Student: What surface does the binder cover on this target, a bacterial DUF7660 domain-containing protein?

Tutor: Mainly a loop mixing hydrophobic and acidic residues, plus the C-terminus and nearby helical positions. All structures and binding outcomes here are computed, not measured.

Student: The target sequence is: MGDRLFEVLEAVQDEASFVGFAELLAADRRSADSLAITLDGFQGEWANQSIADFLEAASAWATSSSFGELPGPKPSNPWQAFALFLWAGRIYE
The starting antibody Fv is: VH: QVQLVQSGAEVKKPGASVKVSCKAFGYDINIGRIHWVRQAPGQGLEWVGWIKPRKGETNYAQKFQGRVTMTRDTSISTAYMELSRLRSDDTAVYYCARLRPSVNGLDIWGQGTMVTVSS VL: DIQMTQSPSSVSASVGDRVTIACRASESVEIYVNWYQQRPGKAPQLLIYAASNLHSGVPSRFSGSGSGTDFTLTINSLQPEDFATYYCQQLLKSPATFGGGTKLEIK

A model of the two together, with the target as the first chain:
């Protein structure tokens, strides 16, 4: 399910493709709103529900993974690296 | 290879405690949850609870509240479940299993730890 | 607690048969039902998550359907390795209850 989003992320290489990914991520967040939050605290495939939790999770991932070097390799493309940061806000806790 | 490896079988007397370990290999234990599920001989699966390894937060089935403690040591990628005041009906195989948000299911299970409680 | 009533409790079938296993929740669990296979002496393995999604590496002869309270697992064209016990589980509300299991035996 999230594989489609991750495939789009893997194709991010410039401003236009990054904005396209962000728009798809926002639509994915919106579609999750119709689902209940599970006993694990997830809503659909989203680990984080609030803006604060999303940003905290992305930041924690960036710190603990050295911004994706673990498991790496970290993208040299800064647009893809930023897309990974947003992705971490969806799945990291 | 992604896997969960559990500590070995235990034989305990009623009233004792047992602590089972669950070590994660091949993934970041800070993602998702570790669930604990038990299965008495010849019986079905029974959910015990989960731990959120990064933050240490837990959720226990009410049946085990007050007797179970789930902890972790993320520096060695290991989760623990301790069950106290053991009774003969606690005899079961205890499994740990991973849950990730992208799957919303227990996608990797440990091999199980047999805990036998007998007088 | 949400009860997960699984039926049948056992079924005998032959290689090549189609088998359907039902799971009913005592209240709506939306799509949050998983299916597991357990072979004798082994840990359970995830087959289906979120009612209908096939887990990576699971053969396409397995499928799941349902939402709300009624869920099914279907196995098309049974293979020898499919003779095992199958469990449903809900993940919406604590405790994360399992069904009682369905033992699938070779006829």
């Amino acid at each position: 399910m999230g594989d489609r989003l991750f495939e789009v992320l893997e194709a991010v290489q410039d401003e236009a493709s990054f904005v396209g990914f962000a728009e798809l991520l926002a639509a994915d967040r919106r579609s999750a709103d119709s689902l209940a939050i599970t006993l694990d605290g997830f809503q659909g495939e989203w680990a984080n529900q609030s803006i604060a939790d999303f940003l905290e999770a992305a930041s924690a991932w960036a710190t603990s993974s050295s911004f994706g070097e673990l498991p790496g390799p970290k993208p040299s493309n800064p647009w893809q690296a930023f897309a990974l940061f947003l992705w971490a806000g969806r799945i990291y806790e | 290879q992604v896997q969960l490896v559990q500590s070995g079988a235990e034989v305990k007397k009623p009233g004792a405690s047992v602590k089972v370990s669950c070590k994660a290999f091949g993934y970041d234990i800070n993602i998702g949850r570790i669930h604990w599920v038990r299965q008495a001989p010849g019986q079905g699966l029974e959910w015990v609870g989960w731990i959120k390894p990064r933050k240490g937060e837990t959720n226990y089935a009410q049946k085990f509240q007050g007797r179970v403690t789930m902890t972790r040591d993320t520096s060695i990628s290991t989760a623990y479940m301790e069950l106290s005041r053991l009774r003969s009906d606690d005899t079961a195989v205890y499994y740990c299993a991973r849950l990730r948000p992208s799957v919303n299911g227990l996608d990797i299970w440990g091999q199980g730890t047999m805990v036998t409680v007998s007088s | 607690d949400i009860q997960m009533t699984q039926s049948p409790s056992s079924v005998s079938a032959s290689v090549g048969d189609r088998v359907t296993i039902a799971c009913r929740a005592s209240e709506s669990v939306e799509i949050y039902v998983n299916w597991y296979q357990q072979r004798p002496g082994k840990a359970p393995q995830l087959l289906i998550y979120a009612a209908s999604n096939l887990h990576s590496g699971v053969p396409s002869r397995f499928s799941g359907s349902g939402s709300g309270t009624d869920f099914t697992l279907t196995i098309n064209s049974l293979q020898p390795e499919d003779f095992a016990t199958y469990y449903c589980q809900q993940l919406l509300k604590s405790p994360a209850t399992f069904g009682g299991g369905t033992k699938l035996e070779i006829k």

Tutor: HC and LC mark its heavy and light chains, each numbered sequentially. Residues without a chain label belong to the target.

Student: Does the HC G32->F/HC K55->S/LC S94->F design hold on more tightly?

Tutor: Seemingly not; its predicted grip loosens greatly. Originally HC G32 lies near F42 and E93, HC K55 near E56 and E93, and LC S94 near L39. The variant cannot be placed reliably, so crowding by either phenylalanine is only a guess.

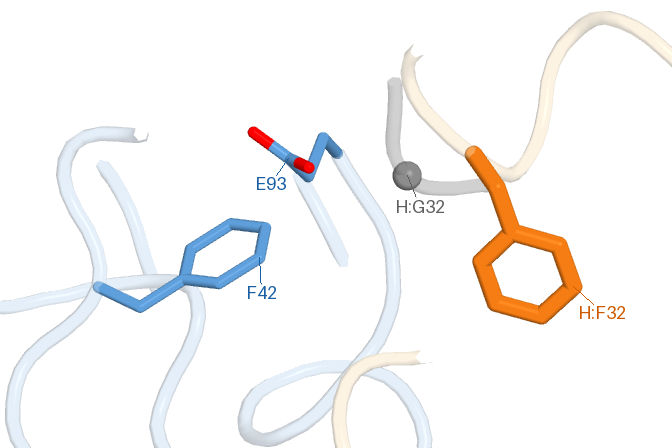
HC G32->F is overlaid on the earlier pose near F42 and E93, with old residues gray, new ones orange and the target's blue. Each close-up shows one of several predicted models, with close polar atoms joined by dashes; the discussion ignores those that don't recur across predictions.

Student: Quick check on LC K93->Y: gain, loss, or wash?

Tutor: A predicted wash. Either side chain merely brushes L39.

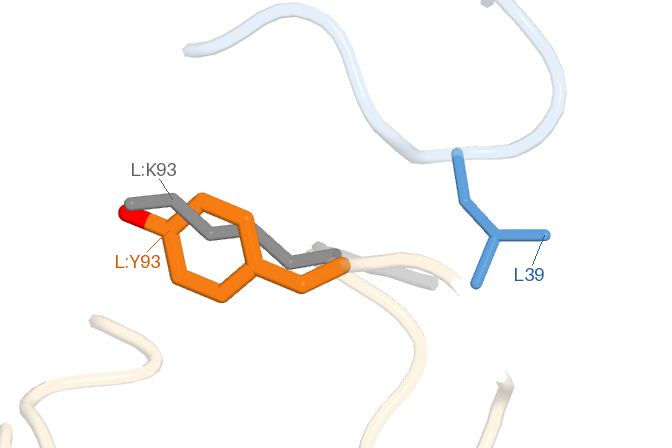
LC K93->Y is shown beside L39.

Student: Does HC I31->Y/HC R33->H/HC N104->Q reduce binding?

Tutor: No, predicted binding increases, making this the best design so far. HC H33 trades arginine's salt bridge with E93 for hydrogen bonds to the D40 and E93 side chains, still resting against F42. HC Y31 keeps the Y92 contact, reaches I91 and hydrogen-bonds to W61. HC Q104 retains the bond to G44's backbone and adds F42 packing. Any of these edits could contribute.

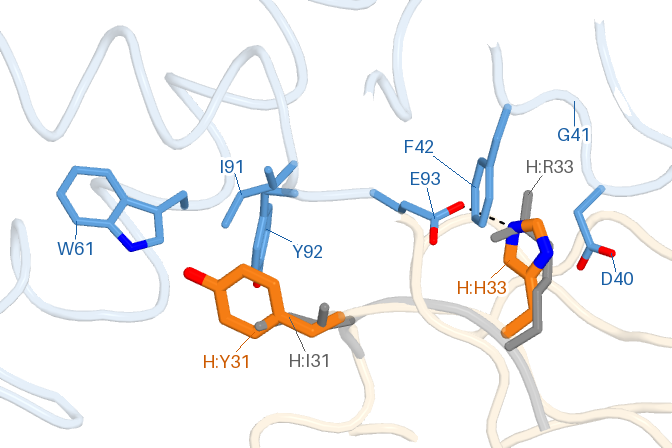
HC R33->H and HC I31->Y appear with D40, F42, W61, I91, Y92 and E93.

Student: Is HC H35->R/HC W50->F/HC K55->N likely to gain or lose affinity?

Tutor: It is expected to lose affinity. HC R35 turns a hydrogen bond with D40 into a salt bridge, but HC F50 lacks the ring NH that bonds to L39's backbone, and HC N55 gives up a salt bridge with E56. LC L91 also loses hold of L39. The blame cannot be divided.

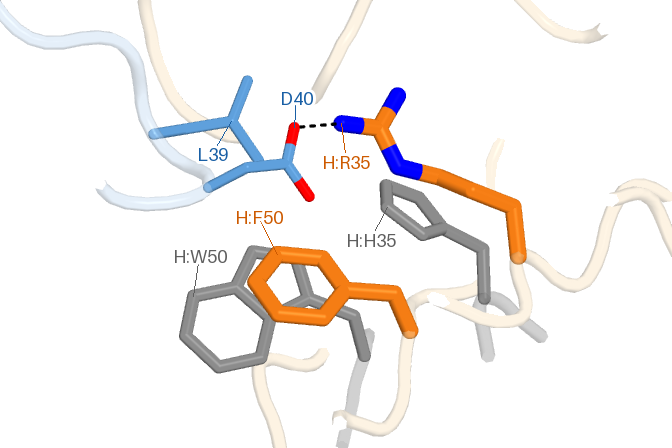
HC W50->F and HC H35->R are shown with L39 and D40.

Student: Is binding impaired by HC K52->E/LC Y32->N/LC S94->G?

Tutor: Yes, severely in the prediction. No dependable pose emerges, leaving only the old contacts as clues. HC E52 would put negative charge near acidic D40 and E93, LC N32 removes a ring lying against T38, and LC G94 might loosen the loop beside L39.

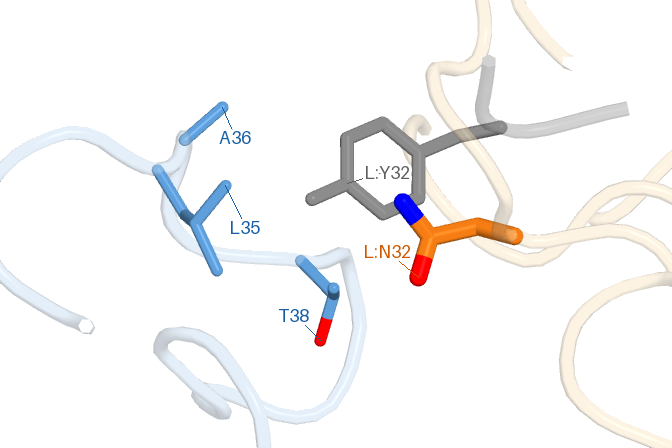
LC Y32->N appears with L35, A36 and T38.

Student: Does HC L99->I tighten the hold?

Tutor: Seemingly yes; modelled binding improves, and this becomes the best design so far. Both side chains sit in CDR-H3 against D40 and F42, so the contacts do not explain the gain. Isoleucine branches nearer the backbone and may fit more snugly.

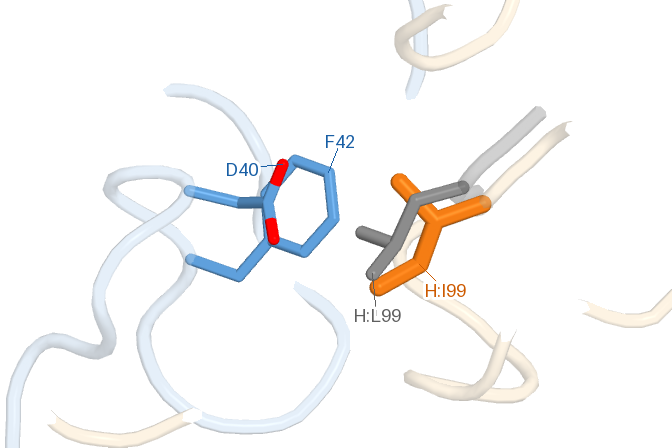
HC L99->I is shown with D40 and F42.

Student: HC R100->T: gain, loss, or wash?

Tutor: A computed wash. Both residues only graze F42, suggesting the charge adds little.

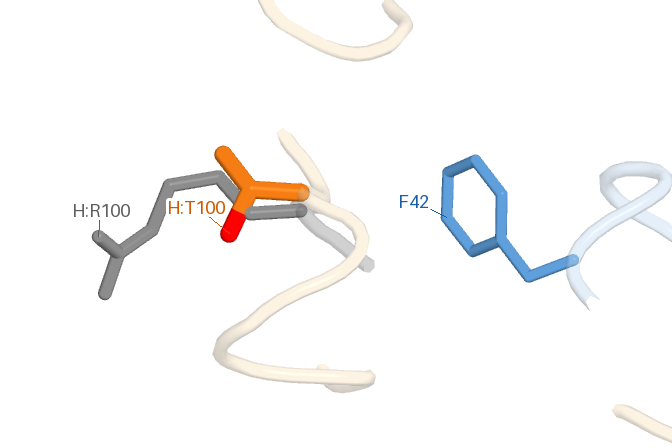
HC R100->T appears beside F42.

Student: Does HC D28->S reduce binding?

Tutor: No, predicted binding holds. This CDR-H1 position loses a faint contact with Y92. Nearby, HC Y31 gains packing against W61 while HC N30 loses a backbone bond with E93. The edit is not kept.

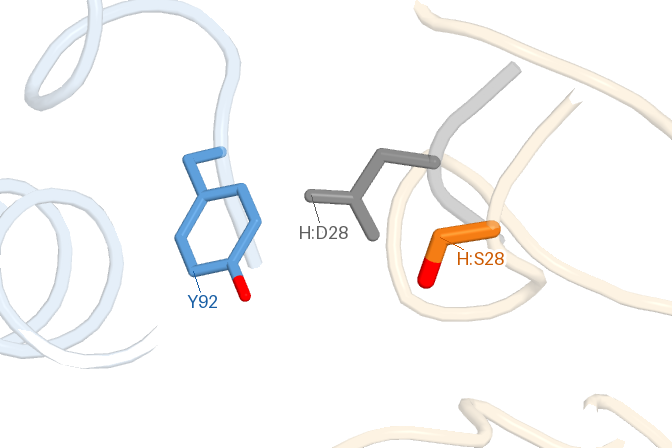
HC D28->S is shown near Y92.

Student: How would you assess affinity for HC H33->R/HC I99->L/HC Q104->T?

Tutor: A large loss is predicted. HC R33 forms salt bridges with D40 and E93 but lacks histidine's F42 packing. The shorter HC T104 loses both F42 and the bond to G44, while HC L99 keeps its contacts but undoes a favorable edit. Covering F42 may matter more than pairing charges.

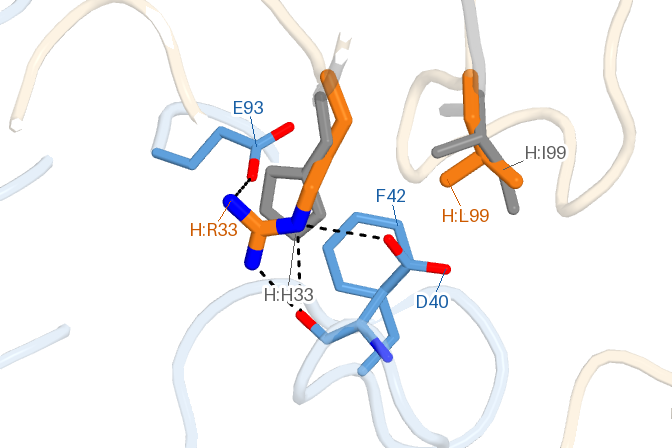
HC H33->R and HC I99->L appear with D40, F42 and E93.

Student: Is binding impaired by HC H33->S/HC K52->R/HC P101->G?

Tutor: Yes, modelled binding is greatly impaired. HC S33 still bonds to D40 but loses F42 and E93. HC G101 surrenders proline's packing against F42, E45 and A47, and probably its stiffness. HC R52 gains a salt bridge with E93 and bonds to the D40 and A47 backbones, apparently without compensating.

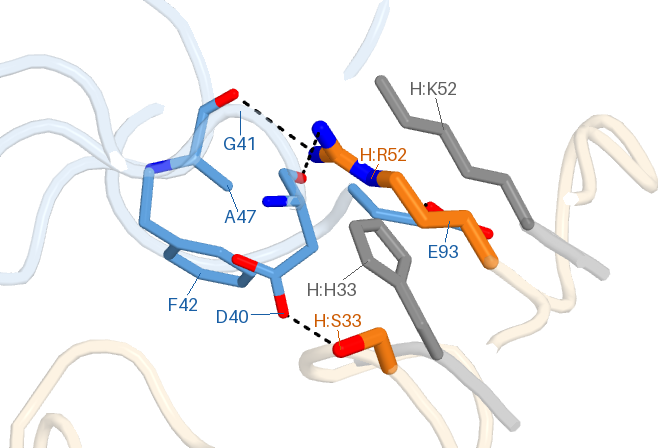
HC H33->S and HC K52->R are shown with D40, F42, A47 and E93.

Student: Does the HC Y31->S design grip more tightly?

Tutor: Seemingly not; its predicted grip stays similar. Serine largely gives up the packing against I91 and Y92, suggesting that the earlier three-edit gain owes more to HC H33, HC Q104 or both. Tyrosine stays in the best design so far.

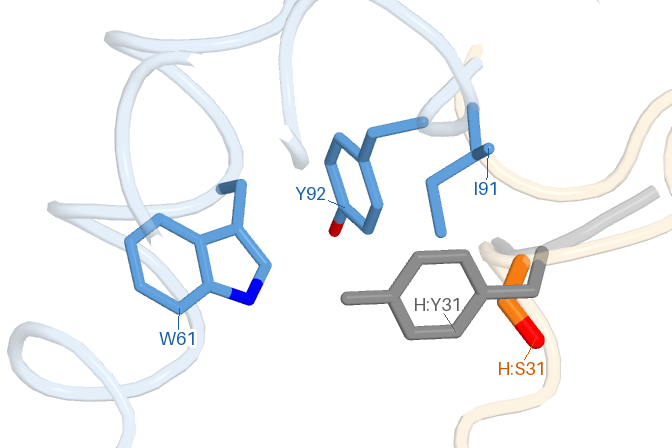
HC Y31->S appears with W61, I91 and Y92.

Student: Gain, loss, or wash for HC D28->L/HC I99->L/LC K93->H?

Tutor: A predicted loss. HC L28 drops a marginal Y92 contact, LC H93 still just skims L39, and HC L99 still meets D40 and F42. The contacts explain little, but leucine at HC 99 is the likeliest cause, since isoleucine beats it as a single edit.

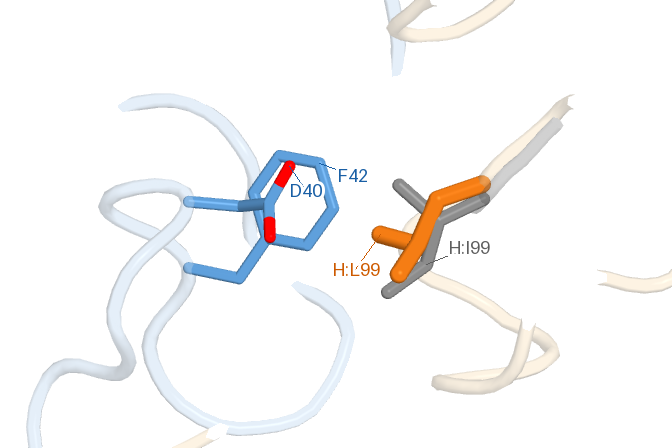
HC I99->L is shown beside D40 and F42.

Student: Does HC H35->N reduce binding?

Tutor: No, computed binding increases, and this is now the best design so far. Both residues hydrogen-bond to D40, but the smaller amide may let CDR-H1 settle differently: HC D28 now bonds to Y92, and HC H33's backbone to E93. Meanwhile, HC R54 loses its E56 salt bridge and Y92 packing.

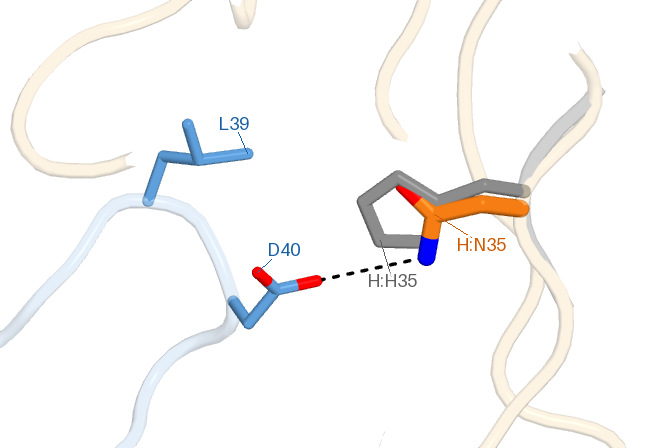
HC H35->N appears with L39 and D40.

Student: Should LC Q90->F gain or lose affinity?

Tutor: It is expected to lose a great deal. Glutamine scarcely reaches L39 and phenylalanine makes no stable contact, yet HC H33, HC N35 and HC K52 all lose hydrogen bonds to D40. The bulky ring at the base of CDR-L3 may distort that pocket indirectly.

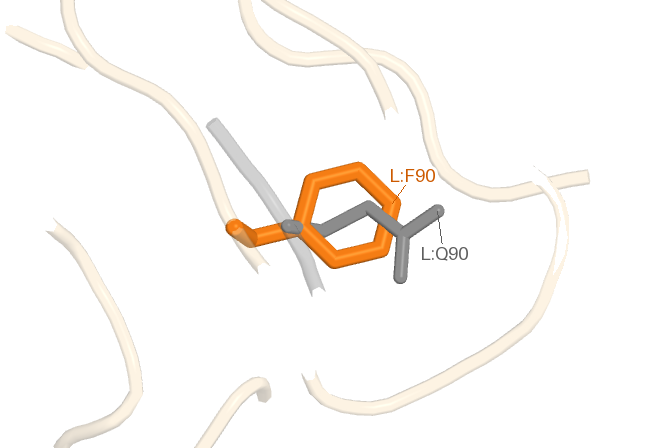
LC Q90->F is shown with no target residue near enough to draw.

Student: Is binding impaired by LC L92->F?

Tutor: No, it is predicted to be preserved. The hydrogen bond with L39 joins two backbones and survives the swap. Added packing against A36 brings no evident benefit, and the edit is not kept.

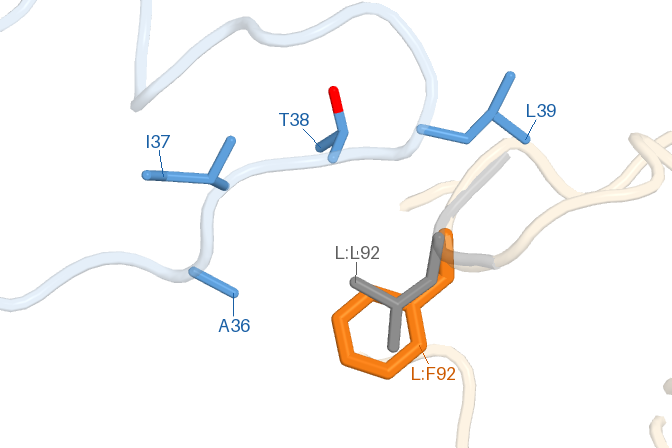
LC L92->F appears with A36, I37, T38 and L39.

Student: Which design is best overall?

Tutor: The one carrying HC I31->Y/HC R33->H/HC H35->N/HC L99->I/HC N104->Q. It is predicted to bind far better than the start, with a confidently modelled interface.

Its sequence is: VH: QVQLVQSGAEVKKPGASVKVSCKAFGYDINYGHINWVRQAPGQGLEWVGWIKPRKGETNYAQKFQGRVTMTRDTSISTAYMELSRLRSDDTAVYYCARIRPSVQGLDIWGQGTMVTVSS VL: DIQMTQSPSSVSASVGDRVTIACRASESVEIYVNWYQQRPGKAPQLLIYAASNLHSGVPSRFSGSGSGTDFTLTINSLQPEDFATYYCQQLLKSPATFGGGTKLEIK

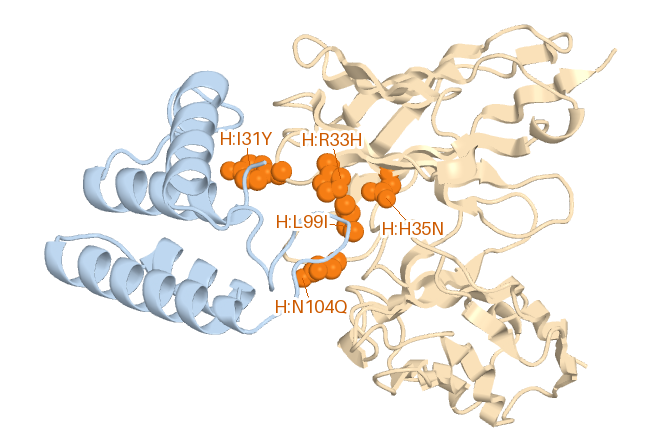
The final complex shows the target in pale blue, the binder in pale orange and the edited side chains as orange spheres.

Student: What does this target want from a binder?

Tutor: The predictions favor a close fit around D40 and F42: compact hydrogen-bonding side chains at HC H33 and HC N35, and a branched hydrophobic one at HC I99. HC P101 and HC Q104 also cover F42, though only HC N35 and HC I99 show gains as single edits.

Around that core, they favor keeping HC W47 against L39, LC Y32 against T38, and the bonds to L39's backbone from HC W50, LC L91 and LC L92. Positive HC K52 and HC K55 complement E93, D53 and E56. HC 28, 31 and 100 and LC 92 and 93 each tolerate the single edit tried.

The predictions argue against bulk at LC 90. Less certainly, because those edits come in groups, they also disfavor uncovering F42, placing negative charge near D40 and E93, or adding large rings at HC 32 or LC 94.